Designing a minibinder against a Pseudonocardiaceae histidine kinase

Target histidine kinase sequence: MTGFLRRTLRWINARPTRLRDPGAVFSQRREELEQVLHDGPALRASSLALELALISMSANDPSLRARIDTAQTGVQQMLDELRNLGERLYPPVLRSSGIESAVRTVAEKQRVLLTLDVLSGESDLITQSRACLLIADHLRSLRPGTAATVKVRGSRKFVRVSITHQVQDQPEPKRHWAVIRCG

Starting binder sequence: MSKKEKLKKEKEKLLKKFQKLKNKLQKQFEKEEKKGKDNEASDEIVSNILDLTDIIDKVSSVDDVSEDDIDELEEIKDKLFDKTDKLLDKIAKS

This is the structural model for those sequences.
Amino acid sequence: MTGFLRRTLRWINARPTRLRDPGAVFSQRREELEQVLHDGPALRASSLALELALISMSANDPSLRARIDTAQTGVQQMLDELRNLGERLYPPVLRSSGIESAVRTVAEKQRVLLTLDVLSGESDLITQSRACLLIADHLRSLRPGTAATVKVRGSRKFVRVSITHQVQDQPEPKRHWAVIRCG
Amino acid sequence: MSKKEKLKKEKEKLLKKFQKLKNKLQKQFEKEEKKGKDNEASDEIVSNILDLTDIIDKVSSVDDVSEDDIDELEEIKDKLFDKTDKLLDKIAKS
């Protein structure tokens, strides 16, 4: 009880900022762009990495091997950058494992100390995507080490997202919220 | 009456106040939806209803409450009622 009441009072005292939900079309476009990035440049970079590995296996000159190894490192860095960009567009974990897993993955990568409280009924994937992107985008704006509480509450008609975190050197926590109407 | 029973009675009184506020907000939400949707006031009403729902459900699930719990619930009540009154006044003036 005590922890709940203190968190609730902290939430009520926070200065609220409304997050803008850009809607279902925008979230679908982010998912499509992630797919294009994955199927296009990321796939091509993976093929290049494989080709460089095959060339390296047939190279006998140590100087040539070193240059091939340098190129492989460059391609691997490009792949990591493409994967990171894709995850920022649309977390792939959301599709396979749902909103709770996706939000935890984003928080882990951002080094946010996450408390996650999801009490929503079954919502469609589009509504989950809208909520997830709002939460993920906000968590990525936080400094590493920030403690944040994320709540997702739903009814038949709407889902509320809320994010509360302390700001260093400020006594009042910041509160961010959005209401997403289910279709 | 024991101290435990007095605190339980105070808890139930507070729950009734929270429920009454929630009912008032639900009624206001229906009015705002008839005027049209996609406004900040309507979204803020929904947000307050969900806060009240969380409080009512959590507090109802706990049999024993301390004096500190009652004090915190009273503070929550005062803050939520003030916040809701300001919201409803803003809607009435718009």
């Amino acid at each position: 009880m005590t922890g709940f009441l203190r968190r609730t009072l902290r939430w009520i005292n926070a200065r609220p900022t409304r997050l803008r939900d850009p809607g279902a079309v925008f979230s679908q476009r982010r998912e499509e762009l992630e797919q294009v990035l994955h199927d296009g440049p990321a796939l091509r970079a993976s093929s290049l990495a494989l080709e460089l590995a095959l060339i390296s296996m047939s190279a006998n000159d140590p100087s040539l091997r070193a240059r091939i190894d340098t190129a492989q490192t460059g391609v691997q860095q490009m792949l990591d950058e493409l994967r990171n960009l894709g995850e920022r567009l649309y977390p792939p974990v959301l599709r396979s494992s749902g909103i709770e897993s996706a939000v935890r993955t984003v928080a882990e990568k951002q080094r946010v100390l996450l408390t996650l409280d999801v009490l929503s009924g079954e919502s469609d994937l589009i509504t989950q995507s809208r909520a997830c992107l709002l939460i993920a985008d906000h968590l990525r704006s936080l400094r590493p080490g920030t403690a944040a509480t994320v709540k997702v509450r739903g009814s038949r008609k709407f889902v509320r997202v809320s994010i509360t975190h302390q700001v260093q050197d400020q006594p009042e926590p910041k509160r961010h919220w959005a209401v997403i109407r289910c279709g | 009456m024991s101290k435990k029973e007095k605190l339980k009675k105070e808890k139930e009184k507070l729950l009734k106040k929270f429920q009454k506020l929630k009912n008032k907000l639900q009624k206001q939400f229906e009015k705002e939806e008839k005027k049209g949707k996609d406004n900040e006031a309507s979204d803020e009403i929904v947000s307050n209803i969900l806060d009240l729902t969380d409080i009512i459900d959590k507090v109802s699930s706990v049999d024993d409450v301390s004096e500190d719990d009652i004090d915190e619930l009273e503070e929550i009540k005062d803050k939520l009622f003030d916040k809701t009154d300001k919201l409803l006044d803003k809607i009435a003036k718009s």

All structures and binding effects described here are computer predictions, not measurements.

1. Q: How would binding shift if the binder took on Asp54 to Glu? A: It would probably strengthen. In the binder's second helix, Asp54 forms a salt bridge with the target's Arg153. Glu keeps that bridge, adds one to Lys151 and touches Phe4, so its extra length seems to suit this basic patch. This design becomes the template, the best so far and the basis for further mutations.

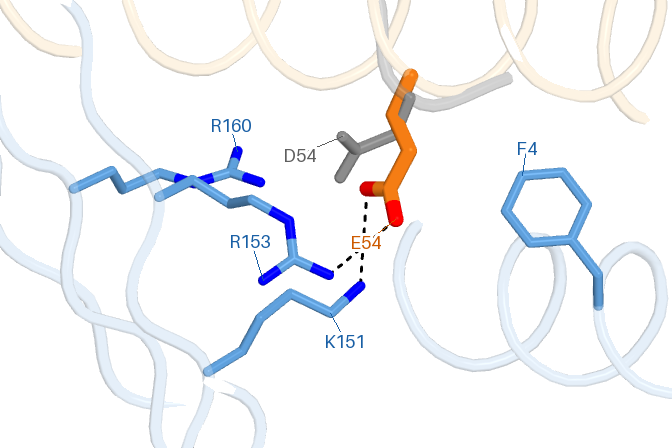
Asp54 to Glu, with the old side chain gray, the new one orange and the target's Phe4, Lys151, Arg153 and Arg160 blue. Each close-up shows one of several predicted models, with close polar atoms joined by dashes; only those that persist from model to model count as bonds in the text.

2. Q: Does a design with Asp51 to Gly and Leu73 to Ile retain, exceed or fall short of the template's binding? A: It is predicted to fall far short. Asp51, in the second helix, hydrogen-bonds to the target's Trp11 and pairs with Arg160, while Gly hardly reaches either. In the third helix, position 73 trades the target's Leu5 for Met1. Losing the acid is the likelier cause, although the mutations are not separated. The template stays.

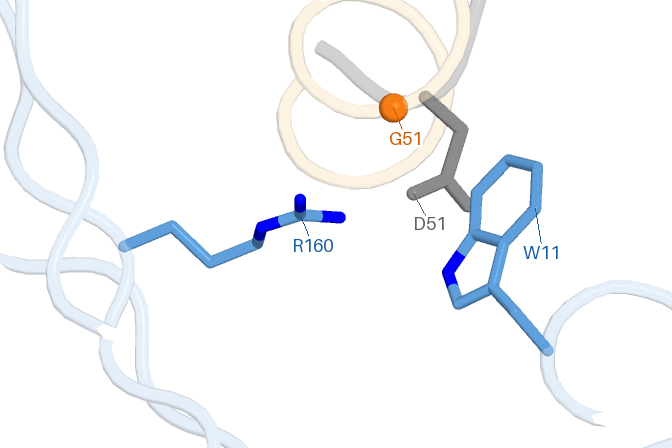
Asp51 to Gly, with the target's Trp11 and Arg160.

3. Q: Could Leu80 to Arg weaken the interaction? A: Yes, it likely weakens it greatly. Leu80, in the third helix, lies against the target's Ile12 in the starting design. With Arg, the binder cannot be placed reliably, so its contacts are unknown. A positive charge may be unwelcome beside a hydrophobic residue on an already basic target. The mutation is dropped.

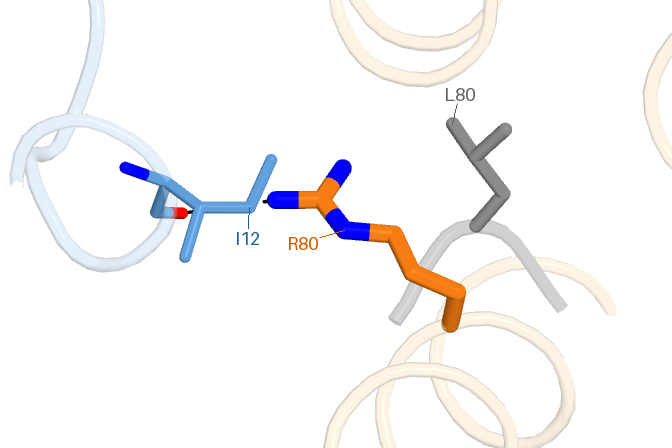
Leu80 to Arg, with the target's Ile12.

4. Q: Will Leu50 to Tyr let the binder engage the target more strongly? A: Yes, in the prediction it does. Leu50, in the second helix, rests on the target's Arg160, whereas Tyr spans Arg153 as well. Aromatic rings pack well against arginine, which may explain the gain. The binder's Glu40 also picks up salt bridges to the target's Arg18 and Arg20, though Glu54 loses its bridge to Arg153. Tyr50 joins the template.

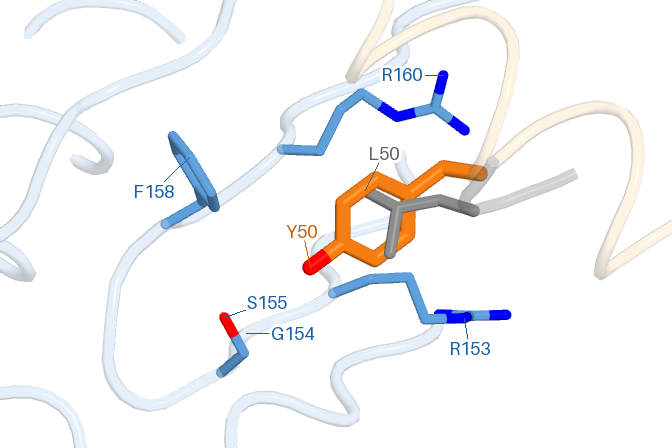
Leu50 to Tyr, with the target's Arg153, Phe158 and Arg160.

5. Q: What do Glu54 to Ile and Lys79 to His do to affinity? A: They lower the predicted affinity. Ile54 touches the target's Phe4 and Arg153 but cannot keep the salt bridge to Lys151. His79, in the third helix, preserves the hydrogen bond to the target's Asn13 and adds contact with Ile12. The missing acid is a plausible cause, but His79 could contribute. Neither is kept.

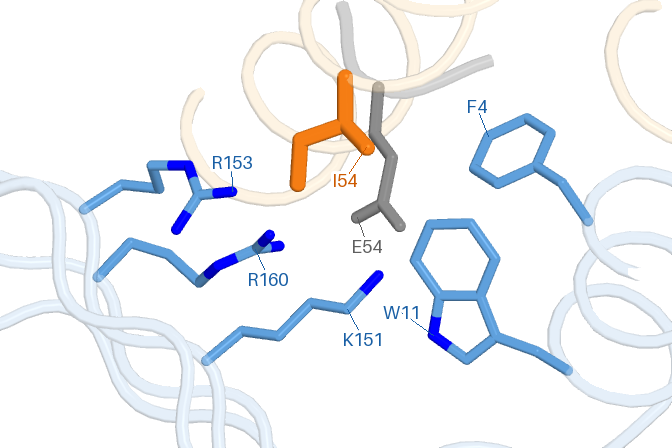
Glu54 to Ile, with the target's Phe4, Trp11, Lys151 and Arg153.

6. Q: How would binding shift with Ile55 to Met? A: It would probably change little. Ile55, in the second helix, sits against the target's Trp11 and Ile12, while Met only grazes Thr8. The binder's Leu80 gains contact with the target's Ile12, perhaps making up the difference. The template keeps Ile55.

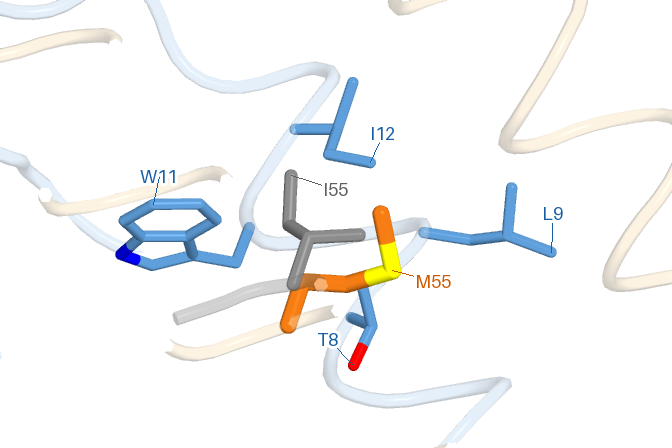
Ile55 to Met, with the target's Thr8, Trp11 and Ile12.

7. Q: Does the Asp38 to Asn design retain, exceed or fall short of the template's binding? A: It is expected to roughly retain it. Asp38, in the loop before the second helix, only brushes the target's Arg181. Asn hydrogen-bonds to that arginine, as now does the binder's Ser42, but Glu40 loses its bridge to the target's Arg20. These changes may cancel out, and the template stays.

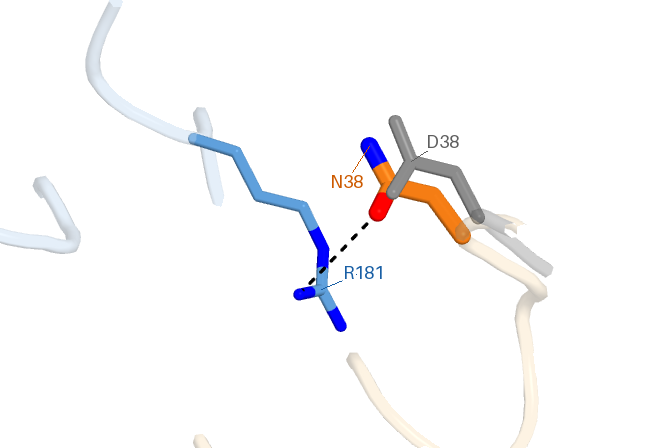
Asp38 to Asn, with the target's Arg181.

8. Q: Could Glu44 to Ile and Glu54 to Lys weaken the interaction? A: Yes, a large loss is predicted. In the template's second helix, Glu44 leans on the target's Trp177 and Glu54 pairs with Lys151. The new design yields no trustworthy bound arrangement. It removes two acids and puts a positive charge where the target's Lys151 would be, so repulsion is plausible, though neither mutation can be blamed alone. Both are dropped.

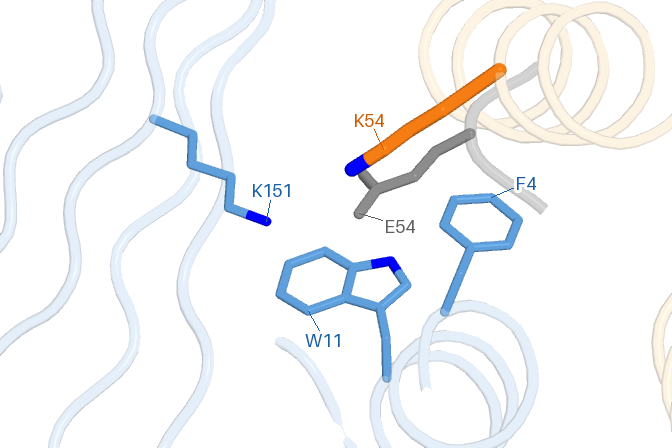
Glu54 to Lys, with the target's Phe4, Trp11 and Lys151.

9. Q: Will Asp43 to Phe and Val46 to Phe let the binder engage more strongly? A: No, modelled binding is much weaker. Both lie in the second helix, facing the target's strands. Phe43 still touches Trp177 and Val179 but gives up the salt bridges to Arg18 and Arg181. Phe46 adds Arg160 to valine's contacts with Phe158 and Val179. The binder shifts position, suggesting that the rings crowd this surface, and the lost charge may matter too. The template stays.

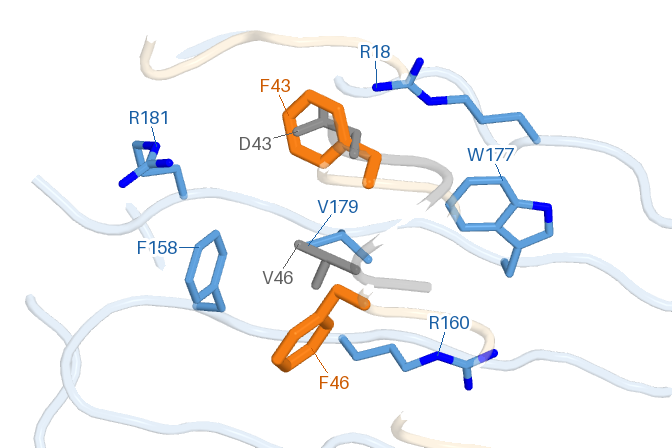
Asp43 to Phe and Val46 to Phe, with the target's Arg18, Phe158, Arg160, Trp177, Val179 and Arg181.

10. Q: What do Phe29 to Tyr and Ser47 to Ala do to affinity? A: They sharply lower the computed affinity. In the first helix, either ring at position 29 meets the target's Phe158. In the second, Ala47 keeps the backbone hydrogen bond to the target's Arg160 but loses the one from serine's hydroxyl. That bond may be important, though a cost from Tyr29 cannot be excluded. Neither is kept.

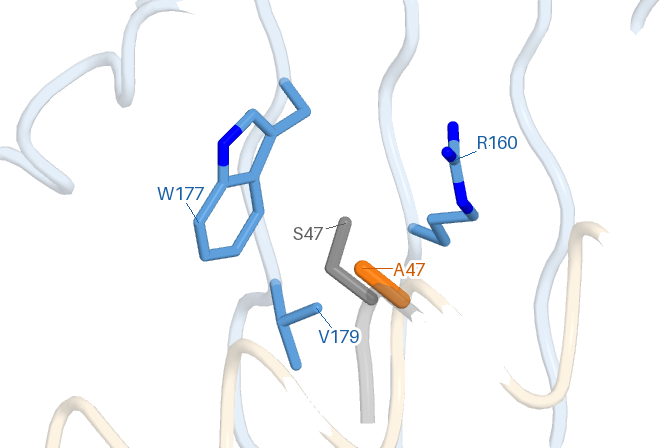
Ser47 to Ala, with the target's Arg160, Trp177 and Val179.

11. Q: How would binding shift with Glu33 to Asp and Tyr50 to Ala? A: It would likely weaken greatly. Glu33, in the first helix, forms a salt bridge with the target's Arg181, which the shorter Asp scarcely reaches. Ala50 still touches the target's Arg160 but no longer covers Arg153. Either loss of reach could be responsible. The template stays.

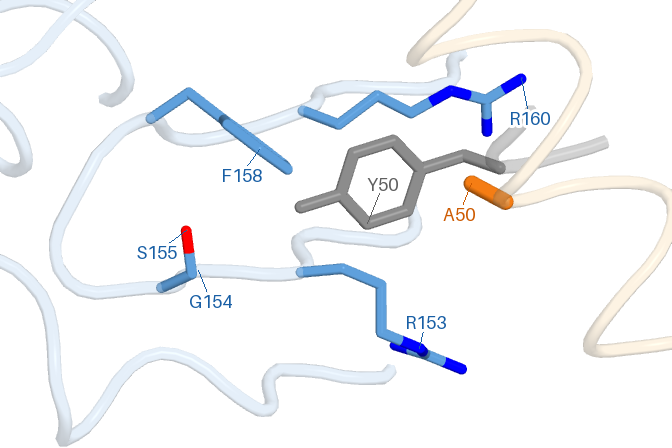
Tyr50 to Ala, with the target's Arg153, Phe158 and Arg160.

12. Q: Does the Ile76 to Trp design retain, exceed or fall short of the template's binding? A: It is predicted to bind about as well. Ile76, in the third helix, meets Leu9 and Ile12 on the target's N-terminal helix. Trp keeps these and extends to Leu5 and Arg6. There seems to be room for the ring, but its wider contact brings no clear benefit. Ile76 remains.

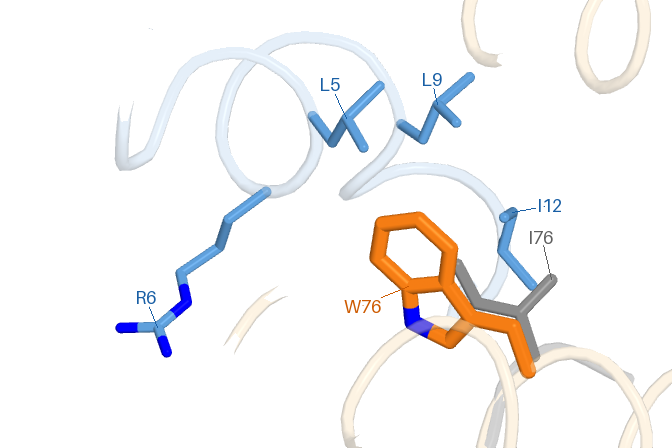
Ile76 to Trp, with the target's Leu5, Arg6, Leu9 and Ile12.

13. Q: Could Asp43 to Glu and Leu73 to Ile weaken the interaction? A: Unlikely; they are predicted to strengthen it. Glu43 keeps the salt bridge to the target's Arg18 and lies along it and Val179, but leaves Arg181 and Trp177. Ile73 touches the target's Leu5, as Leu did. Nearby, the binder's Glu72 gains contact with Leu5, and its Glu75 with the target's Arg6 and Leu9. The third helix may be better seated, but the contacts do not show which mutation helps. Both join the template.

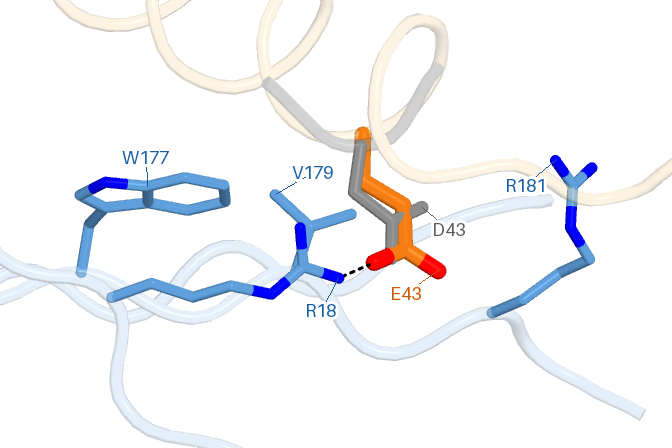
Asp43 to Glu, with the target's Arg18, Trp177, Val179 and Arg181.

14. Q: Will Ser47 to Arg let the binder engage more strongly? A: No, it is expected to bind far less strongly. Ser47 fits against the target's Trp177 and Arg160, hydrogen-bonding to the latter. With Arg, no dependable complex emerges. A long, positive side chain probably crowds this spot and repels Arg160. Ser47 remains.

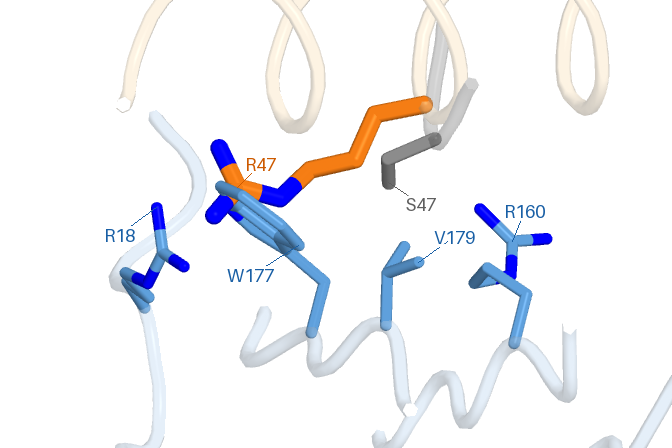
Ser47 to Arg, laid onto the template's pose, with the target's Arg18, Arg160, Trp177 and Val179.

15. Q: What do Val46 to Gly and Lys83 to Glu do to affinity? A: They greatly lower the predicted affinity. Gly46 loses valine's packing against the target's Phe158 and Val179 and may loosen the second helix. Lys83, in the third helix, hydrogen-bonds to the backbone of the target's Ile12 and Ala14, despite the like charge of nearby Arg175. Glu83 makes no lasting contact, and the binder shifts. Either mutation could account for the loss, and both are dropped.

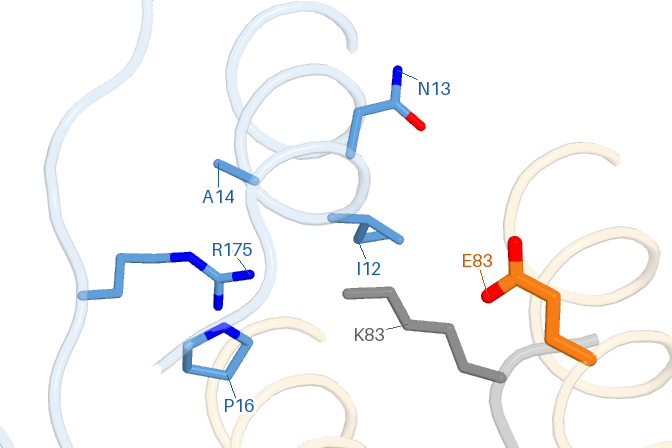
Lys83 to Glu, with the target's Ile12, Ala14 and Arg175.

The best design overall is design 13, carrying Asp43 to Glu, Leu50 to Tyr, Asp54 to Glu and Leu73 to Ile. It is predicted to bind far better than the starting design, with a confidently modelled interface.

Final binder sequence: MSKKEKLKKEKEKLLKKFQKLKNKLQKQFEKEEKKGKDNEASEEIVSNIYDLTEIIDKVSSVDDVSEDDIDEIEEIKDKLFDKTDKLLDKIAKS

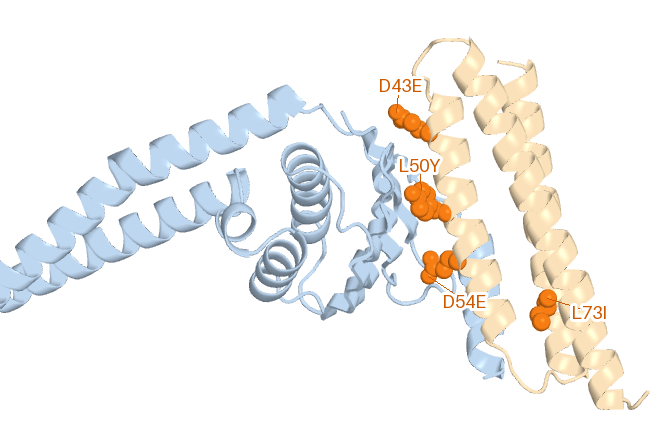
The final complex, with the target pale blue, the binder pale orange and side chains that differ from the start as orange spheres.

The predictions favor a binder that meets the target's basic strands with acids: Glu33 for Arg181, Glu40 for Arg20, Glu43 for Arg18, Asp51 for Arg160 and Arg175, and Glu54 for Lys151. Among these, they favor an aromatic Tyr50 across the target's Arg153 and Arg160, a small polar Ser47 beside Arg160, and a compact hydrophobic Val46 on Phe158 and Val179. Against the target's N-terminal helix, the preferred design places hydrophobic side chains at positions 55, 73, 76 and 80, with Lys83 bonding to the target's backbone. Binder positions 38, 55 and 76 tolerate the mutations tried.

The predictions argue against Arg at binder positions 47 and 80. With less certainty, since these mutations come in pairs, they also disfavor losing the acids at 43, 51 or 54, shortening the side chains at 33, 47 or 50, making 46 much larger or smaller, and reversing the charge at 83.